# An antibody Fv against a Bola-like protein from Malassezia

The target was a Bola-like protein from the yeast Malassezia, and the sequence used may represent a single domain of it. The modelled site lay along a helix and the loops and strand beside it.

Target sequence: MRVPAILFRAPLVRAPARAFSTSMHVRTEAVTAEEKQGRIISILKAKFAPTDLQVEDISGGCGAFFAIMLTSHAFQGKSTIQAHRMVNKEIKDVIDDIHGLQLKTAAAPE

Starting Fv: VH: EVQLQESGTELVKPGASVKISCKASGYDSTLIEIHWVKQRPEQGLEWIGYIDPKKGLIKYNEKFKVKATLTADQSSSTAYMQLNSLTSEDSAVYFCKREDPTIPGIEYWGQGTTLTVSS VL: DIELTQSPSSLSASLGGKVTITCKASQDIDDDLGWYQHKPGKGPRLLIHYASRLAPGIPSRFRGSGSGRDYSFSISNLEGGDIATYYCLQVEDGETFGGGTKLEIK

Here is the predicted structure of the unmutated complex.
């Protein structure tokens, strides 16, 4: 499914926004979003050695909302909430500056 | 939004058993990790355990391992907690709760079930 | 099991003031700690998770800090609506509530 089902969580919606709403603000948020994305990817690769990882800004370039999907052996035997806590704990310093997060985690088969 | 609806207030005799329900409704009807919490005025809050029927996981606080039995019915999106061999120490308000699986810091709590054990 | 020692068990403060509550774990819980507000007749409300992160919709006058075994929680600019009992909760291994702190505002 190429359609970003992760992207349609209603509670995460604000005007994209916000439009924030000036070219300076847009430029700043786009730079910040790319830096946040790269930092999240680096941390999750190091900590979970995922067999599949996607990190996307779902706020239209504002860096305010991210969708993360990852598959890792580290999630074997973990409840959904436990796996999500493991991820949130590792990236908490990065996500202090974002407004929303969608997570999908899966245990890798052996 | 998920809502958790618990069964109503119960008045029971010592030695009996009771089964408290927690029904999930809303956009995500799948039961995942439902926690149970006991509240008494003098004792505060105590975690009883959780059940995640999709993953086949159950965990109990050791203090409640004999007292409580957690089960679930996924077809009705309802979790249950049975309390056995009731004593006055079991008189309390019992909450169920679930975290949002994707948005950190969002939790859903039932309204609480008041259990009174008296002769 | 992991024990949490929460202090003090009760305190009294003035409107507009600040209070601090502490929570000490029996072992390192790696920031897997939350702070809850509980008022009579209502379910508990999560204020802080991961030791220091505000839950969505919680005002910044609530603050959490600490690491390892030692954690603190503060409320600044106290309001009448802050009258409640406050609990820490560890979620590192199972869950354990602290003993609670009853806050009165005079």
């Amino acid at each position: 499914m190429r359609v970003p089902a992760i992207l349609f969580r209603a509670p995460l919606v604000r005007a994209p926004a916000r439009a924030f709403s000036t070219s300076m603000h847009v430029r700043t948020e786009a730079v910040t979003a790319e830096e946040k994305q790269g930092r999240i990817i680096s941390i999750l690769k190091a900590k979970f050695a995922p067999t599949d990882l996607q990190v996307e800004d779902i706020s239209g370039g504002c860096g305010a909302f991210f969708a993360i999907m990852l598959t890792s052996h580290a999630f074997q035997g973990k409840s959904t909430i436990q796996a999500h806590r493991m991820v949130n704990k590792e990236i908490k310093d990065v996500i202090d500056d974002i407004h929303g997060l969608q997570l999908k985690t899966a245990a890798a088969p052996e | 939004e998920v809502q958790l609806q618990e069964s109503g207030t119960e008045l029971v005799k010592p030695g009996a058993s009771v089964k408290i329900s927690c029904k999930a409704s809303g956009y995500d009807s799948t039961l995942i990790e439902i926690h149970w919490v006991k509240q008494r005025p003098e004792q505060g809050l105590e975690w009883i355990g959780y059940i995640d029927p999709k993953k086949g996981l159950i965990k109990y606080n050791e203090k409640f391992k004999v007292k409580a039995t957690l089960t679930a019915d996924q077809s009705s999106s309802t979790a249950y907690m049975q309390l056995n061999s009731l004593t006055s120490e079991d008189s309390a308000v019992y909450f169920c709760k679930r975290e949002d699986p994707t948005i950190p810091g969002i939790e859903y709590w039932g309204q609480g079930t008041t259990l009174t054990v008296s002769s | 099991d992991i024990e949490l020692t929460q202090s003090p068990s009760s305190l009294s403060a003035s409107l507009g003031g600040k209070v601090t509550i502490t929570c000490k774990a029996s072992q390192d819980i790696d920031d897997d700690l939350g702070w809850y507000q509980h008022k009579p007749g209502k379910g508990p409300r999560l204020l802080i998770h991961y030791a220091s992160r505000l839950a969505p919709g919680i005002p910044s006058r609530f603050r959490g800090s600490g690491s390892g075994r030692d954690y603190s929680f503060s409320i600044s600019n106290l309001e009448g609506g802050d009258i409640a009992t406050y609990y820490c909760l560890q979620v590192e291994d199972g869950e354990t509530f602290g003993g609670g702190t009853k806050l009165e505002i005079k």

Heavy-chain residues carry the prefix H:, light-chain residues L:, and target residues none; numbering is sequential along each chain. All structures and binding outcomes came from computational prediction, not measurement. Each round mutated the working design, the best found up to that point, and was judged against it.

## The heavy-chain loops and the target helix

In round 1, H:D52N in CDR-H2 lowered predicted binding. The aspartate had only grazed S79 and T80, where a target loop enters the helix, yet the asparagine variant could not be placed reliably on the target. Such slight contact did not explain the loss, although the missing negative charge may have mattered. The aspartate was retained.

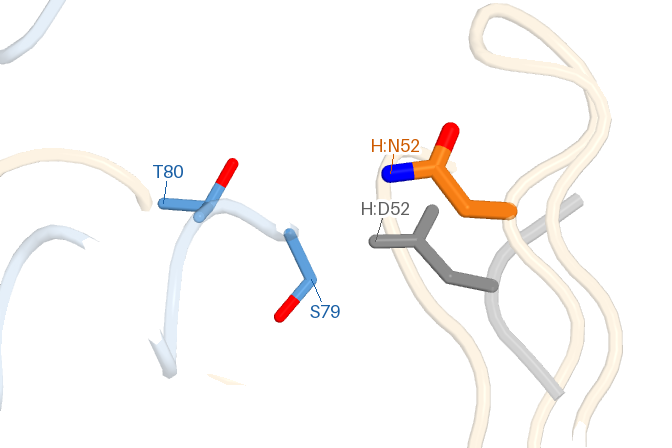
H:D52N near S79 and T80, with the old side chain in gray, the new one in orange and target residues in blue. Each close-up shows one of several predicted models, with close polar atoms joined by dashes; the discussion ignores those that don't recur across predictions.

Round 2 introduced L:V91E in CDR-L3, and predicted binding was essentially unchanged. Glutamate lay against R85 as valine had and added a salt bridge to it. Elsewhere, H:Y50 gained a hydrogen bond to Q82, and L:D32 and L:Y50 packed against K89. R85 already paired with H:E99 and L:E95 in the starting design, so another acid may have had little to add. The mutation was not kept.

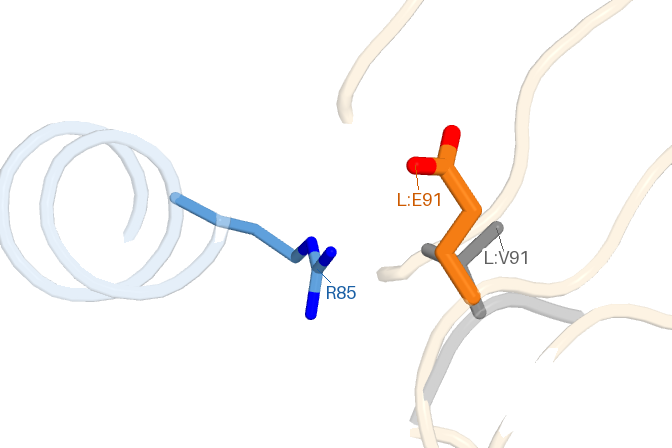
L:V91E beside R85.

The net result of round 3, H:P104F with L:D32W, was little change in predicted binding. In CDR-H3, phenylalanine kept the proline's contact with N88 but lost L101. In CDR-L1, tryptophan exchanged a salt bridge to K89 for packing against R85 and K89. The pose shifted, bringing H:T102 against L101 and L:Y50 against K92. New packing may have offset the lost charge pair, and neither mutation was adopted.

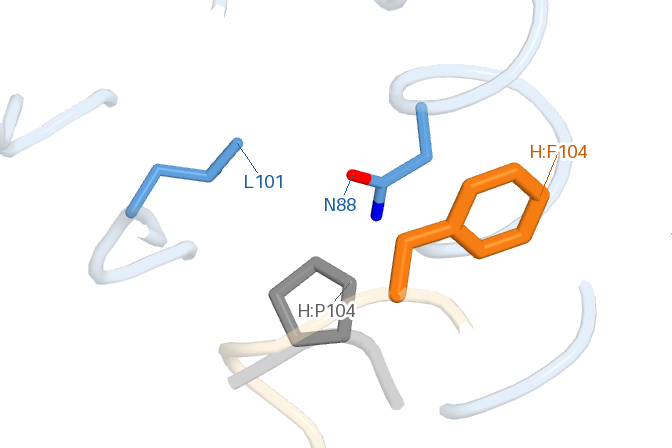
H:P104F with N88 and L101.

The round 4 variant, H:D52K with H:T102Y, was predicted to bind far less strongly than the working design. It had no dependable pose. Lysine reversed the charge near S79 and T80, while tyrosine added bulk where threonine had rested on the strand residues Q102 and L103. Either could have been responsible, and both were discarded.

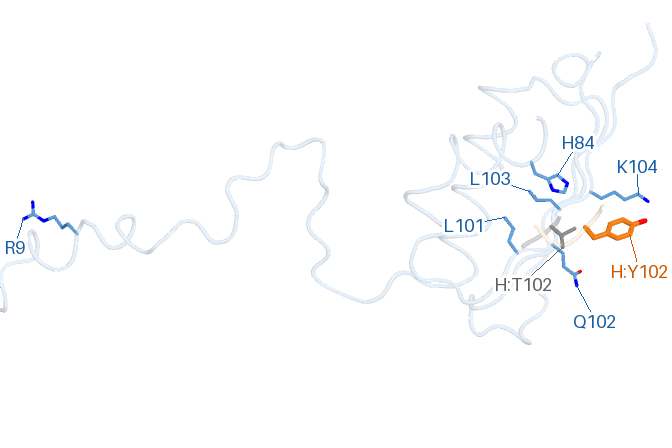
H:T102Y among target residues including H84, L101, Q102 and L103.

## CDR-H2, the K78–T80 segment and neighbouring contacts

With H:K55R in round 5, predicted binding rose. Lysine had hydrogen-bonded to the backbone of K78. Arginine kept that bond, packed against S79 and reached both the backbone and side chain of T105. Its broad guanidinium group can donate hydrogen bonds in several directions, which plausibly let it bridge the target's loop and strand. H:E33 also gained a bond to the I81 backbone, and L:D32 and L:Y50 settled against K89, while H:I32 lost contact with T80. This variant became the working design.

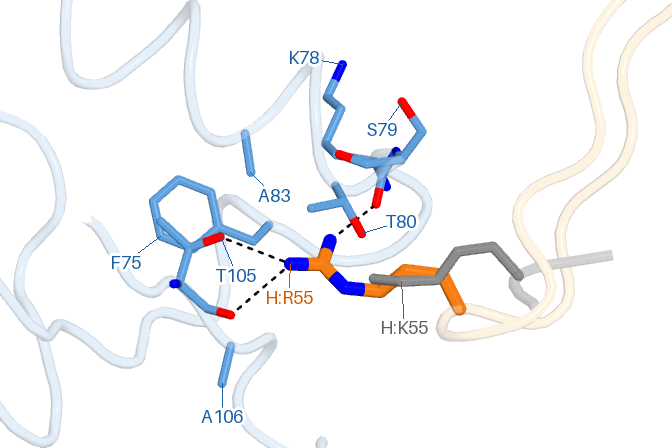
H:K55R with target residues including K78, S79, T80 and T105.

For L:V91P in round 6, the prediction was weakened binding. Proline still touched R85, and L:D30 gained packing against K89, but the heavy chain lost hydrogen bonds from H:E33 to the I81 backbone, H:D52 to T80 and H:R55 to the T105 backbone. Proline's constrained backbone may have altered how the whole Fv sat. Valine was retained.

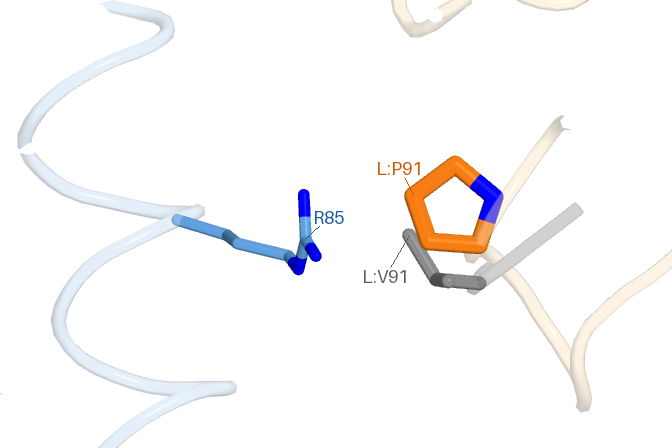
L:V91P beside R85.

Round 7 combined H:L57Q and H:I103L, and on balance predicted binding was poorer. Leucine at H:57 had packed against K78 and S79, whereas the more polar glutamine merely brushed G77 to S79. At H:103, a marginal contact with H99 and L101 gave way to none that persisted, and H:E33 lost its bond to the I81 backbone. Looser packing on the target loop was a plausible cause, but the mutations were not separated. Both were dropped.

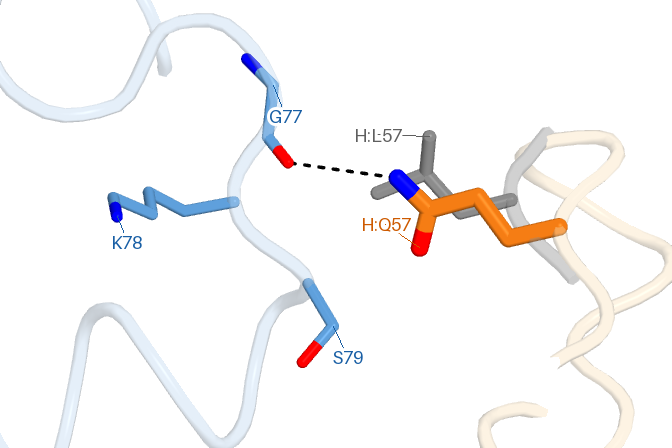
H:L57Q with G77, K78 and S79.

Round 8 applied H:D52N to the current working design, and the variant was predicted to bind far less strongly. Here the aspartate had been hydrogen-bonded to both the backbone and side chain of T80, and its replacement again left no reliable pose. Asparagine is nearly the same size but is neutral and swaps an accepting oxygen for a donating amide group, which suggested that the site needed the carboxylate itself. H:D52 stayed.

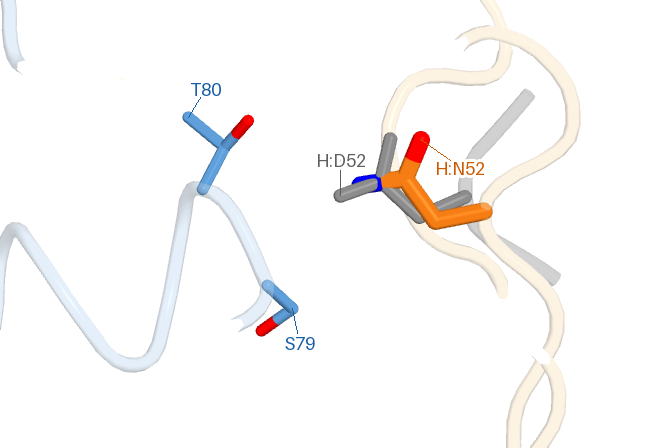
H:D52N with S79 and T80.

In round 9, H:I103D left predicted binding about where it was. Isoleucine had been at the fringe of H99 and L101, and aspartate made no lasting contact. Tolerance of so different a residue implied that this CDR-H3 side chain contributed little, and pointed tentatively to H:L57Q in round 7. The mutation was not carried forward.

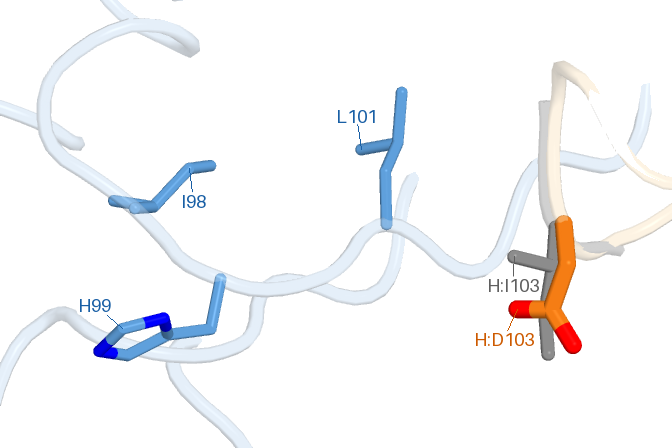
H:I103D near I98, H99 and L101.

For H:Y50R with H:D52L in round 10, the prediction was greatly weakened binding. Tyrosine had packed against S79 and aspartate had bonded to T80, but the variant yielded no credible placement. Leucine cannot make those side-chain hydrogen bonds, in keeping with earlier losses at H:52, although the arginine may also have contributed. Both were rejected.

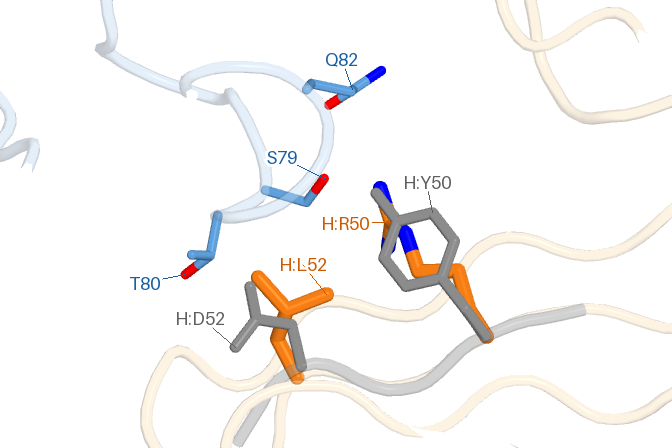
H:Y50R and H:D52L with S79, T80 and Q82.

## CDR-H1, CDR-H3 and the length of the helix

The outcome of H:E33D in round 11 was improved predicted binding. Glutamate, in CDR-H1, had hydrogen-bonded to S79 and the I81 backbone while packing against I81. Aspartate preserved all of this and added a bond to the T80 backbone. H:I32 also came to rest on T80 and I81, and H:D52 on S79. The first turn of a helix exposes backbone NH groups that suit a carboxylate, and the shorter side chain probably allowed a closer approach to them. The mutation joined the working design.

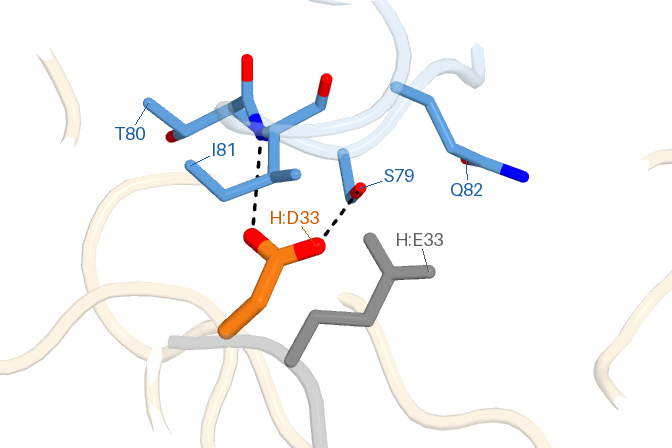
H:E33D with S79, T80, I81 and Q82.

The round 12 variant, H:P101A with H:P104S, was predicted to bind more strongly than the working design. H:P101 had formed a backbone hydrogen bond to H84, and H:P104 had packed against N88. Alanine only skimmed H84 and L103, and serine scarcely reached N88, so the contacts did not explain the gain. Removing the prolines may have let CDR-H3 relax, but neither mutation could be credited alone. Both were carried forward.

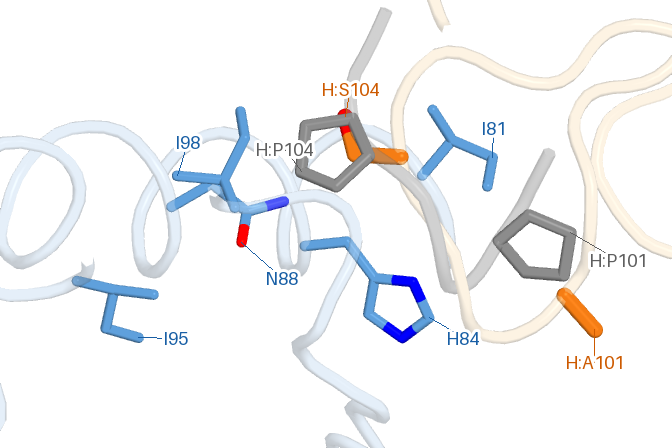
H:P101A and H:P104S with target residues including I81, H84 and N88.

With H:D33L and L:Y50Q in round 13, predicted binding fell sharply. No pose could be assigned with confidence. Leucine removed the carboxylate that had engaged S79 to I81. Glutamine removed a CDR-L2 ring that had lain across R85, N88, K89 and I98 and hydrogen-bonded to N88. Either loss could have accounted for the result, and the pair was discarded.

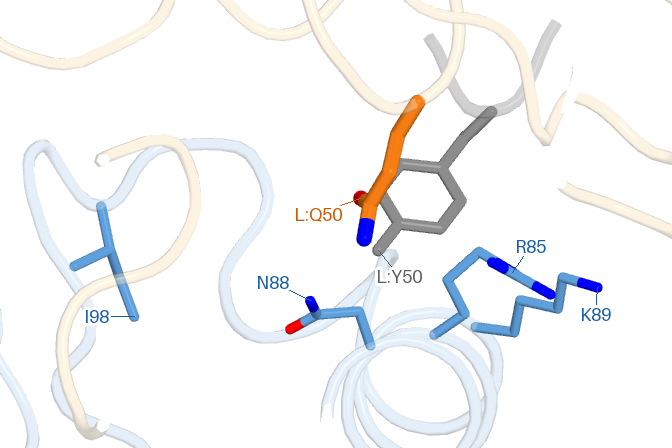
L:Y50Q with R85, N88, K89 and I98.

## CDR-L1 at K89 and the contacts across the interface

For L:D30S in round 14, the prediction was essentially unchanged binding. Serine preserved the backbone hydrogen bond to K89 but gave up the salt bridge. Because L:D32 and L:E92 also paired with K89 in the working design, this charge was probably redundant. The mutation was not adopted.

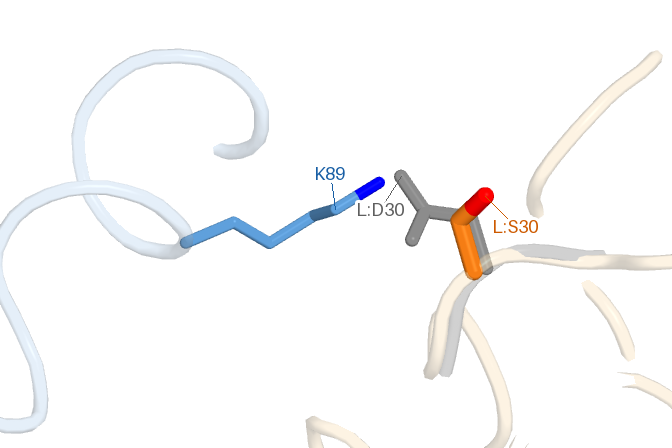
L:D30S beside K89.

Round 15 introduced L:D30T, and overall predicted binding was largely unaffected. Threonine replaced the aspartate's backbone bond and salt bridge with a side-chain hydrogen bond to K89, and H:T102 gained packing against L103. A small polar residue again appeared sufficient, and the working design was left as it was.

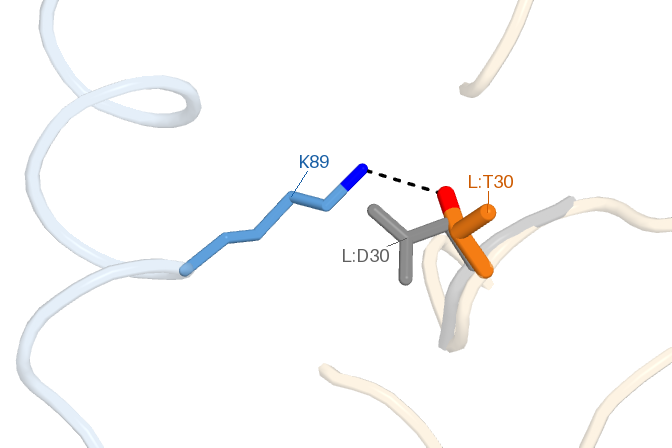
L:D30T beside K89, with the earlier binder superposed on the new pose.

The round 16 variant, H:D33M with L:H49Y, was predicted to bind much less strongly. It lacked a reliable pose. Methionine could not reproduce the aspartate's hydrogen bonding to S79, T80 and I81, whereas the framework histidine had only just reached I98. H:D33M was thus the likelier cause, though a clash from the larger tyrosine could not be excluded. Neither was kept.

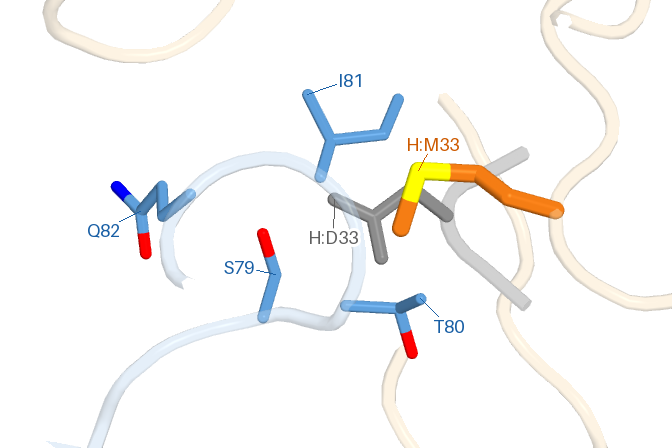
H:D33M with S79, T80, I81 and Q82.

In round 17, H:D33S with L:V91L sent predicted binding steeply down. Serine still bonded to S79 and packed against I81 but lost the bonds to the T80 and I81 backbone. Leucine contacted R85 much as valine had. Elsewhere, H:Y50 gained a hydrogen bond to Q82 and L:D31 a salt bridge to K92, while L:R53 lost both its salt bridge to D93 and its like-charge approach to K92. The result suggested that bonds to the helix backbone mattered, although H:D33S was not tested alone. Both mutations were dropped.

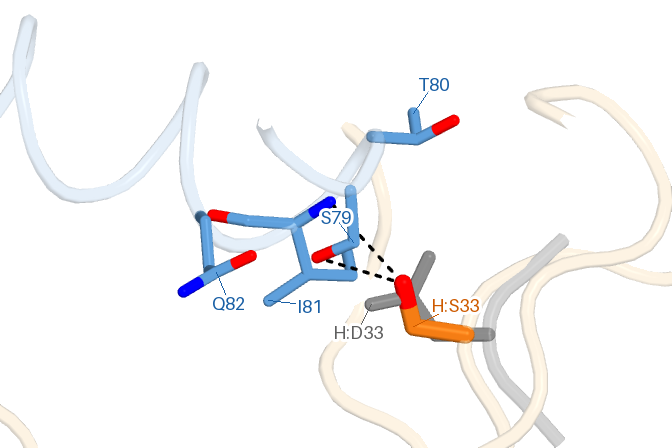
H:D33S with S79, T80, I81 and Q82.

For H:R55K with H:E99D in round 18, the prediction was about the same binding. Lysine kept contact with S79 but lost the packing on T80 and the hydrogen bonds to K78 and T105. In CDR-H3, the shorter aspartate stayed against I81 but no longer formed a salt bridge with R85. The contacts did not explain this tolerance; the arginine's earlier advantage may have depended on its surroundings, or been offset here by H:E99D. The working design was retained.

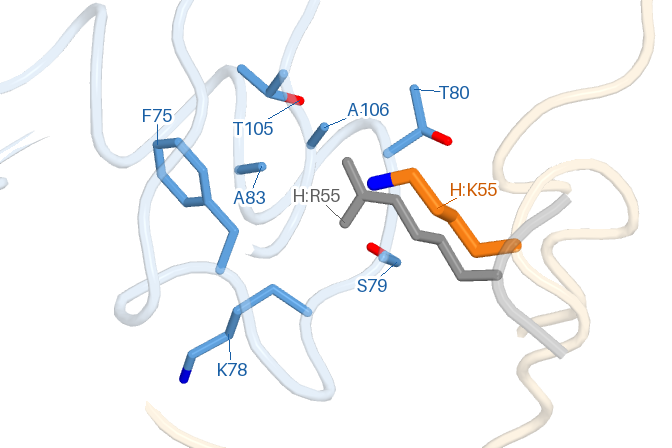
H:R55K with target residues including K78, S79, T80 and T105.

## The interface as a whole

The best design was that of round 12, carrying H:E33D, H:K55R, H:P101A and H:P104S. It was predicted to bind far better than the starting Fv, with a confidently modelled interface.

Final Fv: VH: EVQLQESGTELVKPGASVKISCKASGYDSTLIDIHWVKQRPEQGLEWIGYIDPKRGLIKYNEKFKVKATLTADQSSSTAYMQLNSLTSEDSAVYFCKREDATISGIEYWGQGTTLTVSS VL: DIELTQSPSSLSASLGGKVTITCKASQDIDDDLGWYQHKPGKGPRLLIHYASRLAPGIPSRFRGSGSGRDYSFSISNLEGGDIATYYCLQVEDGETFGGGTKLEIK

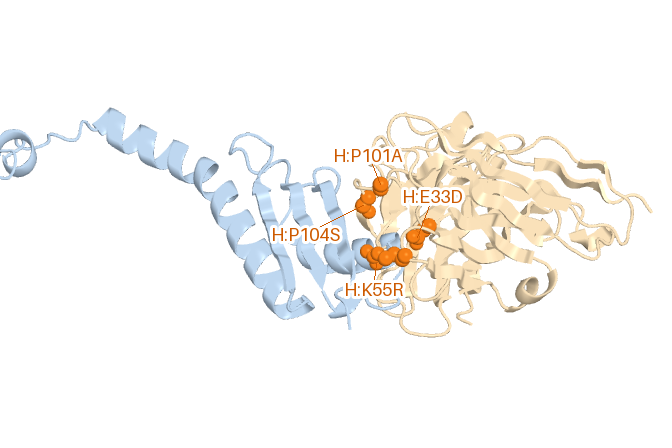
The final complex, with the target in pale blue, the binder in pale orange and side chains that differ from the start as orange spheres.

Above all, the predictions favored short carboxylates at H:33 and H:52, hydrogen-bonded to the start of the target helix at S79 to I81. Around these they favored nonpolar packing from H:I32 and H:L57, and an arginine at H:55 reaching K78 and T105, although lysine was tolerated alongside H:E99D. In CDR-H3, they preferred alanine and serine together over the prolines at H:101 and H:104.

Along the helix, the favored design placed the aromatic L:Y50 across R85, N88 and K89, with H:E99 pairing with R85 and L:D32 and L:E92 with K89, though none of these was tested alone. An additional acid at L:91 brought no predicted benefit, and L:30 and H:103 tolerated substitution. The predictions argued against proline at L:91, more tentatively against glutamine at H:57, and most consistently against variants lacking the acid at H:33 or H:52.